# Single and combined substitutions in a minibinder against a viral Rpb5-type domain

The target is the RNA polymerase subunit H/Rpb5 C-terminal domain-containing protein from Kaumoebavirus.

Target sequence: MDFAKHMRNNSYCLIECVDGDKKISLLILEPGSAYVKKSADFNKLLEKYGADSAELIAITKEPLNTHINNKIRKFLEDNTTRVHNYLYRVFLYDFSNSKHCTYVKLSEEEQKAVREEFLVSNQNFSKARSYDPDVIWLGVGKGNIVKIIRDSEVTGTSVAYREIV

Starting minibinder sequence: GDDDDDVEEIDVAFTLNGKTITLHLEFSIDDDGNFTIKLTSTNDGIVLKVEVFDADGSVKSYDVILSPGSTIEFSLPRARR

A model of the two together, with the target as the first chain:
Amino acid sequence: MDFAKHMRNNSYCLIECVDGDKKISLLILEPGSAYVKKSADFNKLLEKYGADSAELIAITKEPLNTHINNKIRKFLEDNTTRVHNYLYRVFLYDFSNSKHCTYVKLSEEEQKAVREEFLVSNQNFSKARSYDPDVIWLGVGKGNIVKIIRDSEVTGTSVAYREIV
Amino acid sequence: GDDDDDVEEIDVAFTLNGKTITLHLEFSIDDDGNFTIKLTSTNDGIVLKVEVFDADGSVKSYDVILSPGSTIEFSLPRARR
Repeated sequence: MDFAKHMRNNSYCLIECVDGDKKISLLILEPGSAYVKKSADFNKLLEKYGADSAELIAITKEPLNTHINNKIRKFLEDNTTRVHNYLYRVFLYDFSNSKHCTYVKLSEEEQKAVREEFLVSNQNFSKARSYDPDVIWLGVGKGNIVKIIRDSEVTGTSVAYREIV
Repeated sequence: GDDDDDVEEIDVAFTLNGKTITLHLEFSIDDDGNFTIKLTSTNDGIVLKVEVFDADGSVKSYDVILSPGSTIEFSLPRARR
């Protein structure tokens, strides 16, 4: 058996607030970790920290999925621990840091449609240089329009366009 | 909202032995790309144990006594590189 495929090295933060013989446990889970994706992995934390706590609070970017909620429901059948989920809404994307943006090459027809839309709405294009590291690998020359897709966990997917100069 | 760089904040409230405790949490990405947590207590004399479980399986542990308005800051290492 390949244990490497079943063992994930994921970080998390546990904060325990203790007063006398009672404890509240807070689990801060990183977006995209196995602990928020896979109910079996979340359940390991629930079993490890839940039973000896008066309350377990999972702090996540998005609501816990249905499979995780089913694990919580099953846990609550045998335990008096309160389990809550708090959401943090973190804008992890930085427009000056293109790691959060996907640049997409557009066909001639797509570019024409975008130019017509901007003309009708009386908008000007933002600019990007042809030698910009995020642009150069696309093979897009000056005068072309690129599409930029930004994914935000709070607002969803957004689209912007830039003209290469 | 603002589409630029944002630090997200949340207050987490819970009751322990009849007292309501509120922890203020700020989340950000540091210069190395690590998920960073800044913890501030609004209550006096809160005792916390903070454990950070690293992607390589190591654990860093802190015993923290917070005064009102004091903060600590720590980072979660990336799960993948």

Every structure and every verdict on binding below comes from computation, not from experiment.

## D4A + K49E

In summary, D4A + K49E is a predicted setback, and the parent is retained. Binder residue D4 lies in the N-terminal loop with no steady target contact, before or after the change. K49 is on strand 4, where its backbone pairs with the backbone of target E16. That pairing survives in E49, but the new side chain places a negative charge close to E16, also negative. Repulsion between the two is a plausible reason for the loss, although the substitutions are not tested separately.

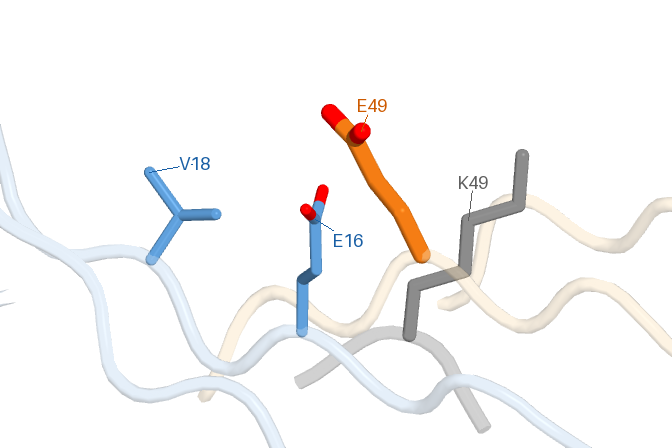
K49E in close-up, with the old side chain in gray, the new one in orange and target residues E16 and V18 in blue. Throughout, dashed lines are the polar contacts of just the one model drawn; some don't hold up in repeat predictions, and the text doesn't count them.

## V47K

For binding to the target, V47K is predicted to be beneficial, and it is carried forward into the new parent. Residue 47 also sits on strand 4, at the margin of the interface, where valine only grazes target residues E16, C17 and V18. Lysine grazes the same three, so the listed contacts do not account for the gain. A positive charge in the neighborhood of E16 may contribute, but no salt bridge is modelled.

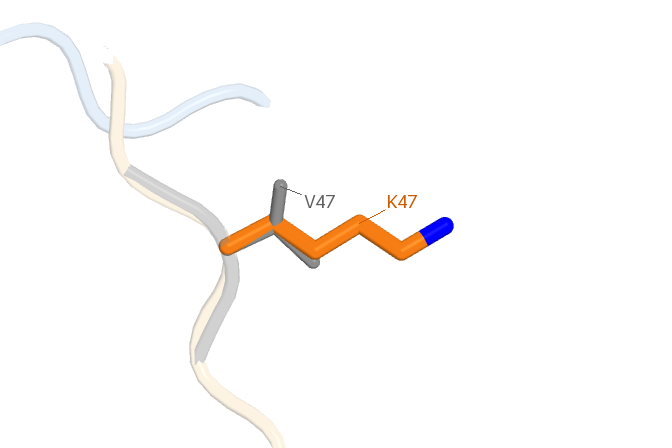
V47K in close-up, with the old binder laid onto the new pose and no target residue close enough to be drawn.

## F27Y + K47R

Next to the parent, the F27Y + K47R candidate is predicted to bind the target far worse, so neither substitution is kept. F27, on strand 2, rests against target residues I28 and Y88, and Y27 does the same. R47 goes beyond the light touch of K47, its backbone pairing with that of target V18. Yet the pose shifts: binder L16 loses C17 and F35 loses Y88, while L16 gains K23 and L39 gains I15. Tyrosine's added polar hydroxyl may suit the greasy surface around I28 poorly, but the pair cannot be untangled.

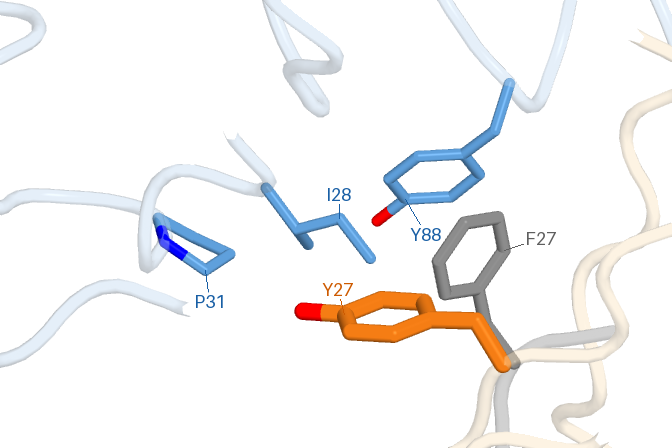
F27Y in close-up, with the old binder laid onto the new pose and target residues I28, P31 and Y88 drawn.

## D6E + N17K + K49R

With D6E + N17K + K49R in place, predicted binding to the target is greatly diminished, and the parent stands. E6, in the N-terminal loop, makes only slight contact with target F91, where D6 has no steady partner. R49 retains the backbone pairing with E16. The clearest change is in the loop after strand 1: the N17 side chain hydrogen-bonds to both the backbone and the side chain of target D19, whereas K17 merely lies against D19. Lysine's positive charge might be expected to suit an aspartate, but no salt bridge appears. The lost hydrogen bonds may explain part of the decline, with the other two substitutions still in play.

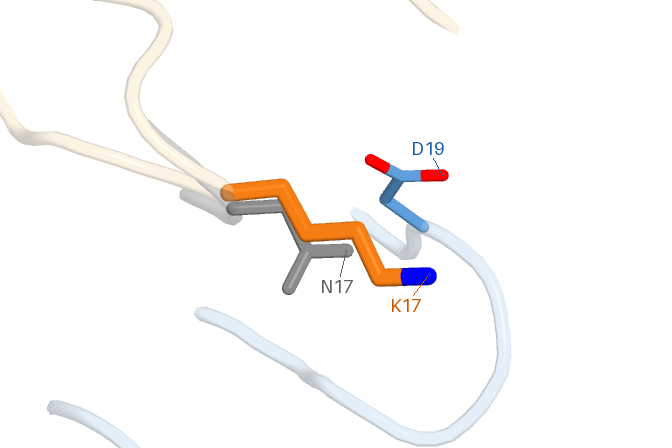
N17K in close-up, with the old binder laid onto the new pose and target residue D19 drawn.

## I10V + T22F + F53V

The binding outlook for I10V + T22F + F53V is likely positive, and all three substitutions enter the parent. On strand 1, I10 touches target Y86; the smaller V10 reaches Y86, L87 and Y88 in a shifted pose. On strand 2, T22 has no steady contact and F22 only skims target E117. On strand 4, V53 preserves both the backbone pairing and the side-chain contact that F53 makes with target Y12. Elsewhere, binder E8 now meets K61 and Y88, and E51 meets L14. The wider contact along the target's Y86–Y88 stretch is a reasonable explanation, but the gain belongs to the group.

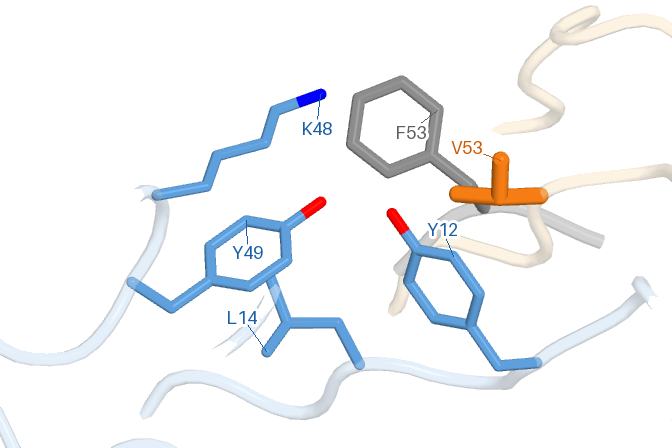
F53V in close-up, with target residues Y12, L14, K48 and Y49 drawn.

## N17Y + A55L

In summary, N17Y + A55L is a large predicted setback, and the parent is unchanged. N17 again supplies the side-chain hydrogen bonds to D19, while A55, in the loop after strand 4, sits against target N10. With Y17 and L55 the model no longer places the binder reliably, so new contacts cannot be read from it. Both replacements are much bulkier than the originals, and crowding is one possible cause; which of them matters more is unresolved.

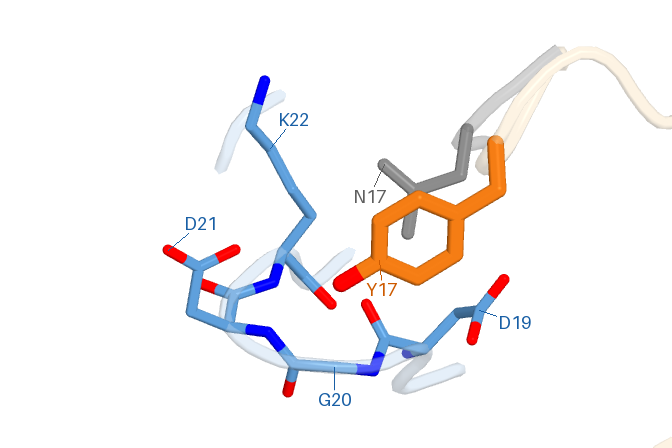
N17Y in close-up, with the variant laid onto the earlier design's pose and target residues D19, G20, D21 and K22 drawn.

## F14V + V53W + A79Y

For binding to the target, F14V + V53W + A79Y is predicted to be strongly detrimental, and none of it is adopted. F14, on strand 1, fills a greasy patch formed by target residues C17, I24, L26 and I57; the smaller V14 holds only I24. W53 keeps its contacts with Y12 and adds K48 and a hydrogen bond to Y49. Y79, in the C-terminal loop, moves from a light touch on M7 and R8 to firmer contact with K5. These additions do not rescue the candidate. Lost hydrophobic contact at position 14 is the likeliest reason, though it is not isolated here.

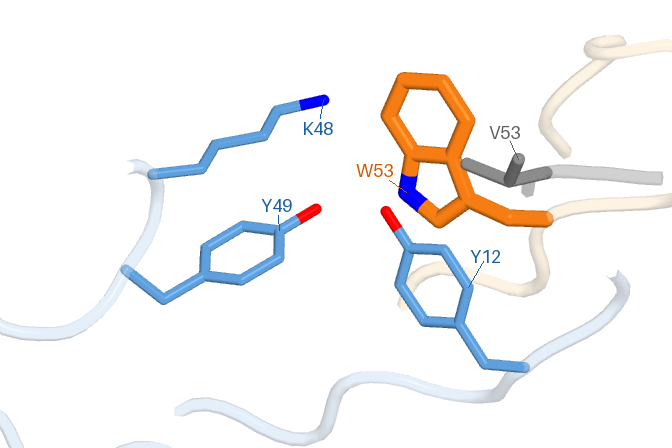
V53W in close-up, with target residues Y12, K48 and Y49 drawn.

## F14A + K49R + V52I

Next to the parent, the F14A + K49R + V52I candidate is predicted to bind the target worse, and it is set aside. A14, like V14 before it, retains only I24 from the target patch that F14 covers. R49 keeps the backbone pairing with E16, and I52, on strand 4, adds no more than a faint touch on C13 to the one on Y12. The pose also shifts, with L16 losing C17 and L48 losing I15. Alanine's small side chain probably leaves the patch underfilled, although the other substitutions may contribute.

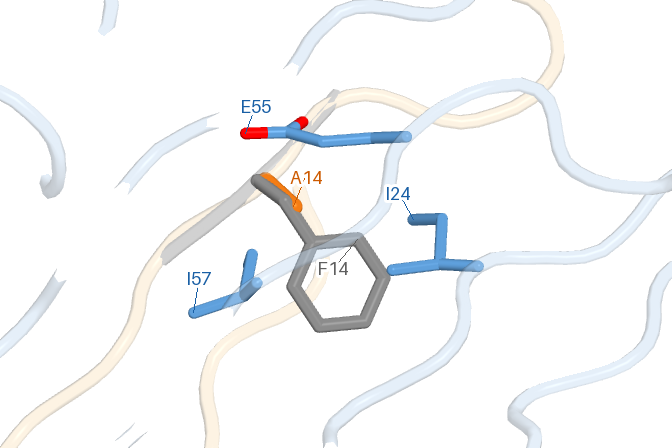
F14A in close-up, with the old binder laid onto the new pose and target residues I24, E55 and I57 drawn.

## D11Y

With D11Y, predicted binding to the target is preserved, and the parent remains in place. D11, on strand 1, lightly touches target residues Y86, S126, A160 and Y161. Y11 turns to a different set, resting on P133, I136 and W137 with a hydrogen bond to W137. Meanwhile, the hydrogen bond between binder D54 and target S11 disappears. The new contacts bring no predicted benefit, and the model does not show why.

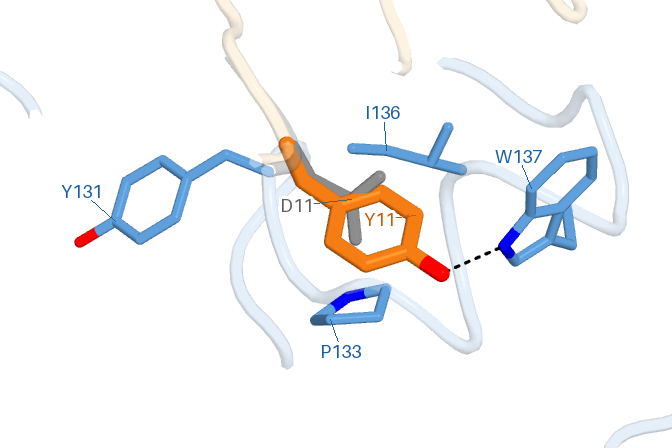
D11Y in close-up, with the old binder laid onto the new pose and target residues Y131, P133, I136 and W137 drawn.

## R80S + R81N

The binding outlook for R80S + R81N is likely neutral, and the parent is not replaced. Both arginines lie in the C-terminal tail. R80 has no steady contact and R81 only brushes target M7; S80 and N81 have no steady contact at all. With so little interaction to lose, an unchanged prediction is unsurprising.

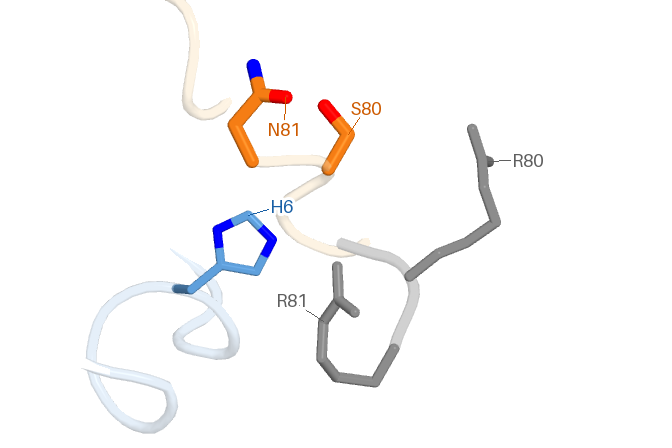
R80S and R81N in close-up, with the old binder laid onto the new pose and target residue H6 drawn.

## V7F

In summary, V7F is a neutral change by prediction, and V7 stays. This N-terminal loop residue grazes target V90, and F7 loses even that. The pose shifts and the D54 hydrogen bond to S11 is again absent, without a predicted cost. A larger greasy side chain seems to offer little where it finds no surface to cover.

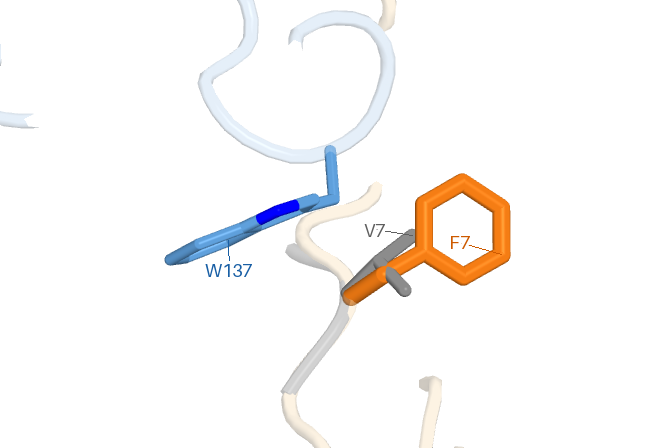
V7F in close-up, with the old binder laid onto the new pose and target residue W137 drawn.

## R78K

For binding to the target, R78K is predicted to be neutral, and R78 is kept. In the loop after strand 6, arginine and lysine both lightly touch target N9. Both are also positively charged, which may be why they are interchangeable here. The backbone hydrogen bond from binder A13 to target Y86 vanishes without a predicted penalty.

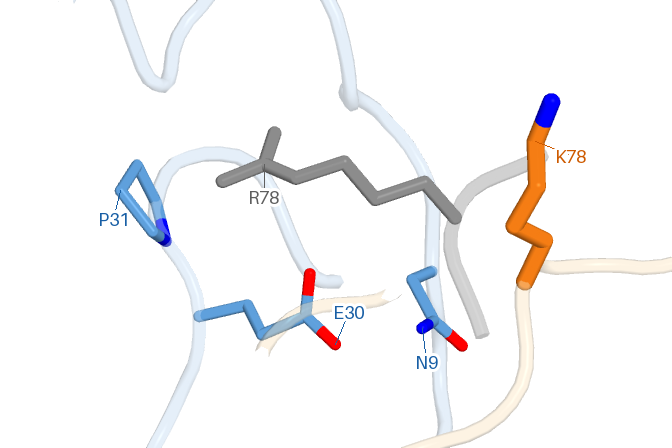
R78K in close-up, with target residues N9, E30 and P31 drawn.

## L25I + I46N + V50G

Next to the parent, the L25I + I46N + V50G candidate is predicted to bind the target far worse, and it is not carried forward. On strand 2, L25 rests on target I28, whereas I25 makes only faint contact with L26, I28 and I59. On strand 4, N46 sits more firmly against C17 than I46 does, but G50 gives up V50's hold on I15. V10 also loses L87, and E8 loses K61 and Y88. Glycine has no side chain to cover a greasy surface, a likely but unisolated part of the loss.

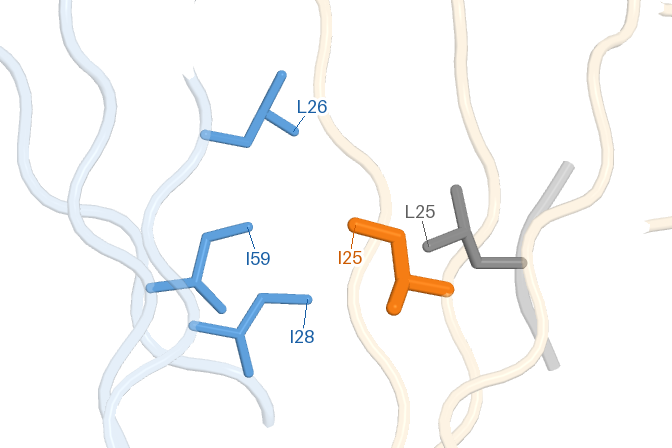
L25I in close-up, with target residues L26, I28 and I59 drawn.

## L16D + I37V

With L16D + I37V, predicted binding to the target is greatly diminished, and the parent holds. L16, at the end of strand 1, contacts target residues C17, V18, D19, K22 and I24; I37, on strand 3, covers C13 and I28. The variant has no dependable modelled placement, so its contacts cannot be compared. Putting a negative charge among largely greasy neighbors, and near the negative D19, is a probable cause, with the share of I37V unknown.

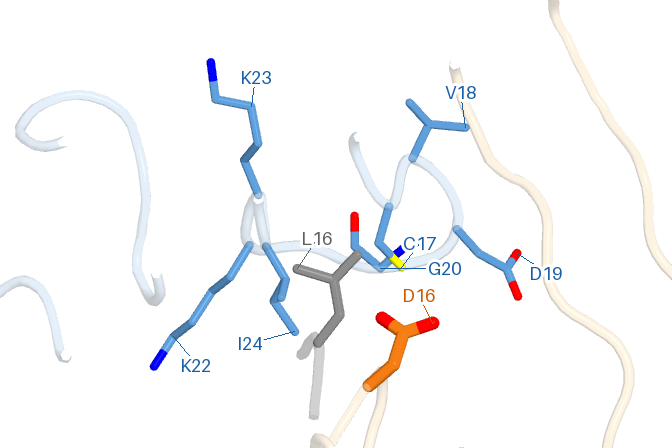
L16D in close-up, with target residues C17, V18, D19, G20, K22, K23 and I24 drawn.

## F35Y

The binding outlook for F35Y is likely negative, and F35 is retained. On strand 3, F35 lies against target residues E30 and Y88; Y35 touches both only lightly. Binder E9 gains a salt bridge with R89 and V10 gains I59, but V12 loses I57. As the only substitution, F35Y carries the predicted loss itself, plausibly because the added polar hydroxyl fits this contact less well.

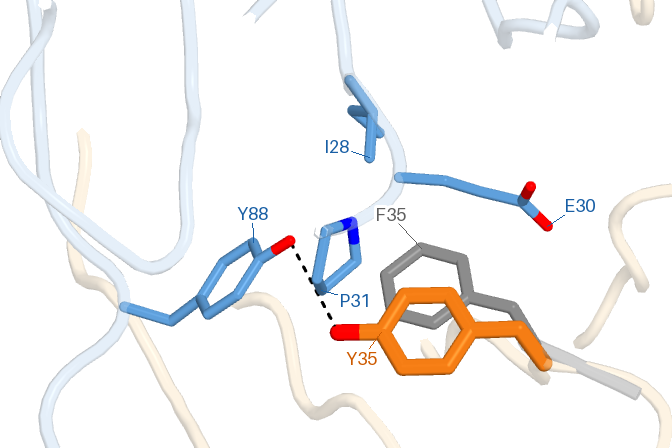
F35Y in close-up, with target residues I28, E30, P31 and Y88 drawn.

## E8D + F74I

In summary, E8D + F74I is a predicted improvement, and both substitutions join the parent. In the N-terminal loop, D8 keeps the salt bridge of E8 with target K61 and its contact with Y88, while giving up R89. On strand 6, F74 has no steady contact in the parent, whereas I74 settles against C13. The backbone of E9 also pairs with that of Y88. Greasy contact regained at C13 may help, but the two substitutions are not separated.

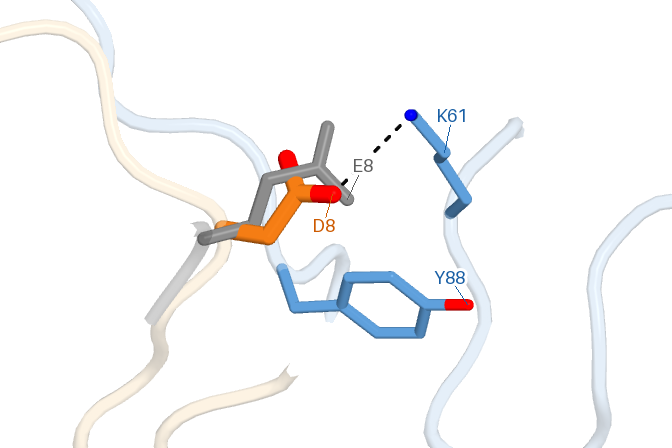
E8D in close-up, with the old binder laid onto the new pose and target residues K61 and Y88 drawn.

## F35L

For binding to the target, F35L is predicted to be detrimental, and the parent is left as it was. L35 still contacts E30 but loses Y88. Leucine is greasy but not aromatic, so the lost contact between two aromatic rings is a likely reason.

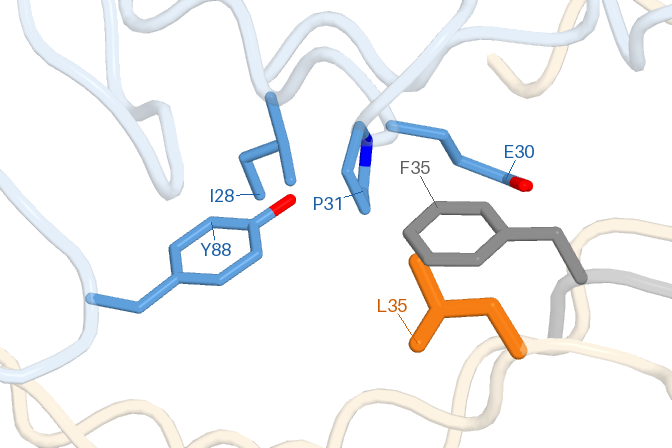
F35L in close-up, with target residues I28, E30, P31 and Y88 drawn.

## The best design

The best design is the E8D + F74I candidate, which also carries V47K, I10V, T22F and F53V. It is predicted to bind far better than the starting design.

Final minibinder sequence: GDDDDDVDEVDVAFTLNGKTIFLHLEFSIDDDGNFTIKLTSTNDGIKLKVEVVDADGSVKSYDVILSPGSTIEISLPRARR

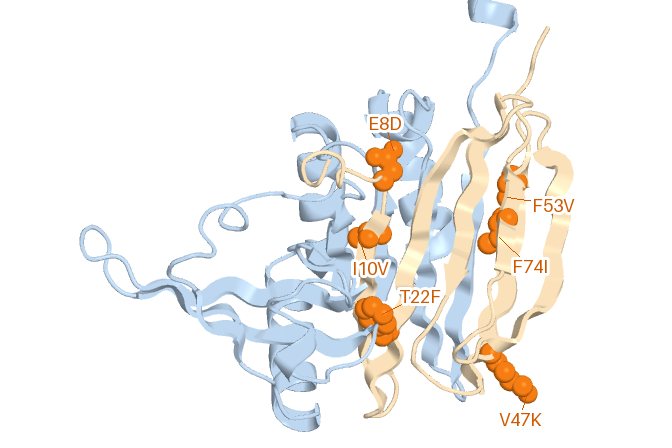
The whole final complex, with the target in pale blue, the binder in pale orange and the side chains that differ from the start as orange spheres.

## What this target wants from a binder

The predictions favor a greasy core on the binder, set against the target's strands. F14 covers C17, I24, L26 and I57, and both smaller replacements appear only in weakened candidates. L16 and I37 extend this surface, and a charge at position 16 looks unwise, though it is tested only alongside I37V. The firmest lesson concerns position 35, where tyrosine and leucine each lower predicted binding on their own: phenylalanine is favored beside Y88 and E30. Phenylalanine also remains the safer choice at position 27, on weaker evidence.

Around this core, the predictions favor specific polar partners. N17 should keep its side-chain hydrogen bonds to D19, since lysine and tyrosine both occur in much weaker candidates. Near E16, lysine at position 47 is favored on its own evidence. Glutamate at position 49 is best avoided, while arginine there remains unresolved. D8 offers a salt bridge to K61.

Compact greasy residues serve well at positions 10, 53 and 74, though each arrives as part of a group. More contact is not always better: W53 and Y11 both gain partners without a predicted benefit. Positions 7, 11, 78, 80 and 81 tolerate the changes tried, which makes them reasonable places to adjust other properties, while the core is best left intact.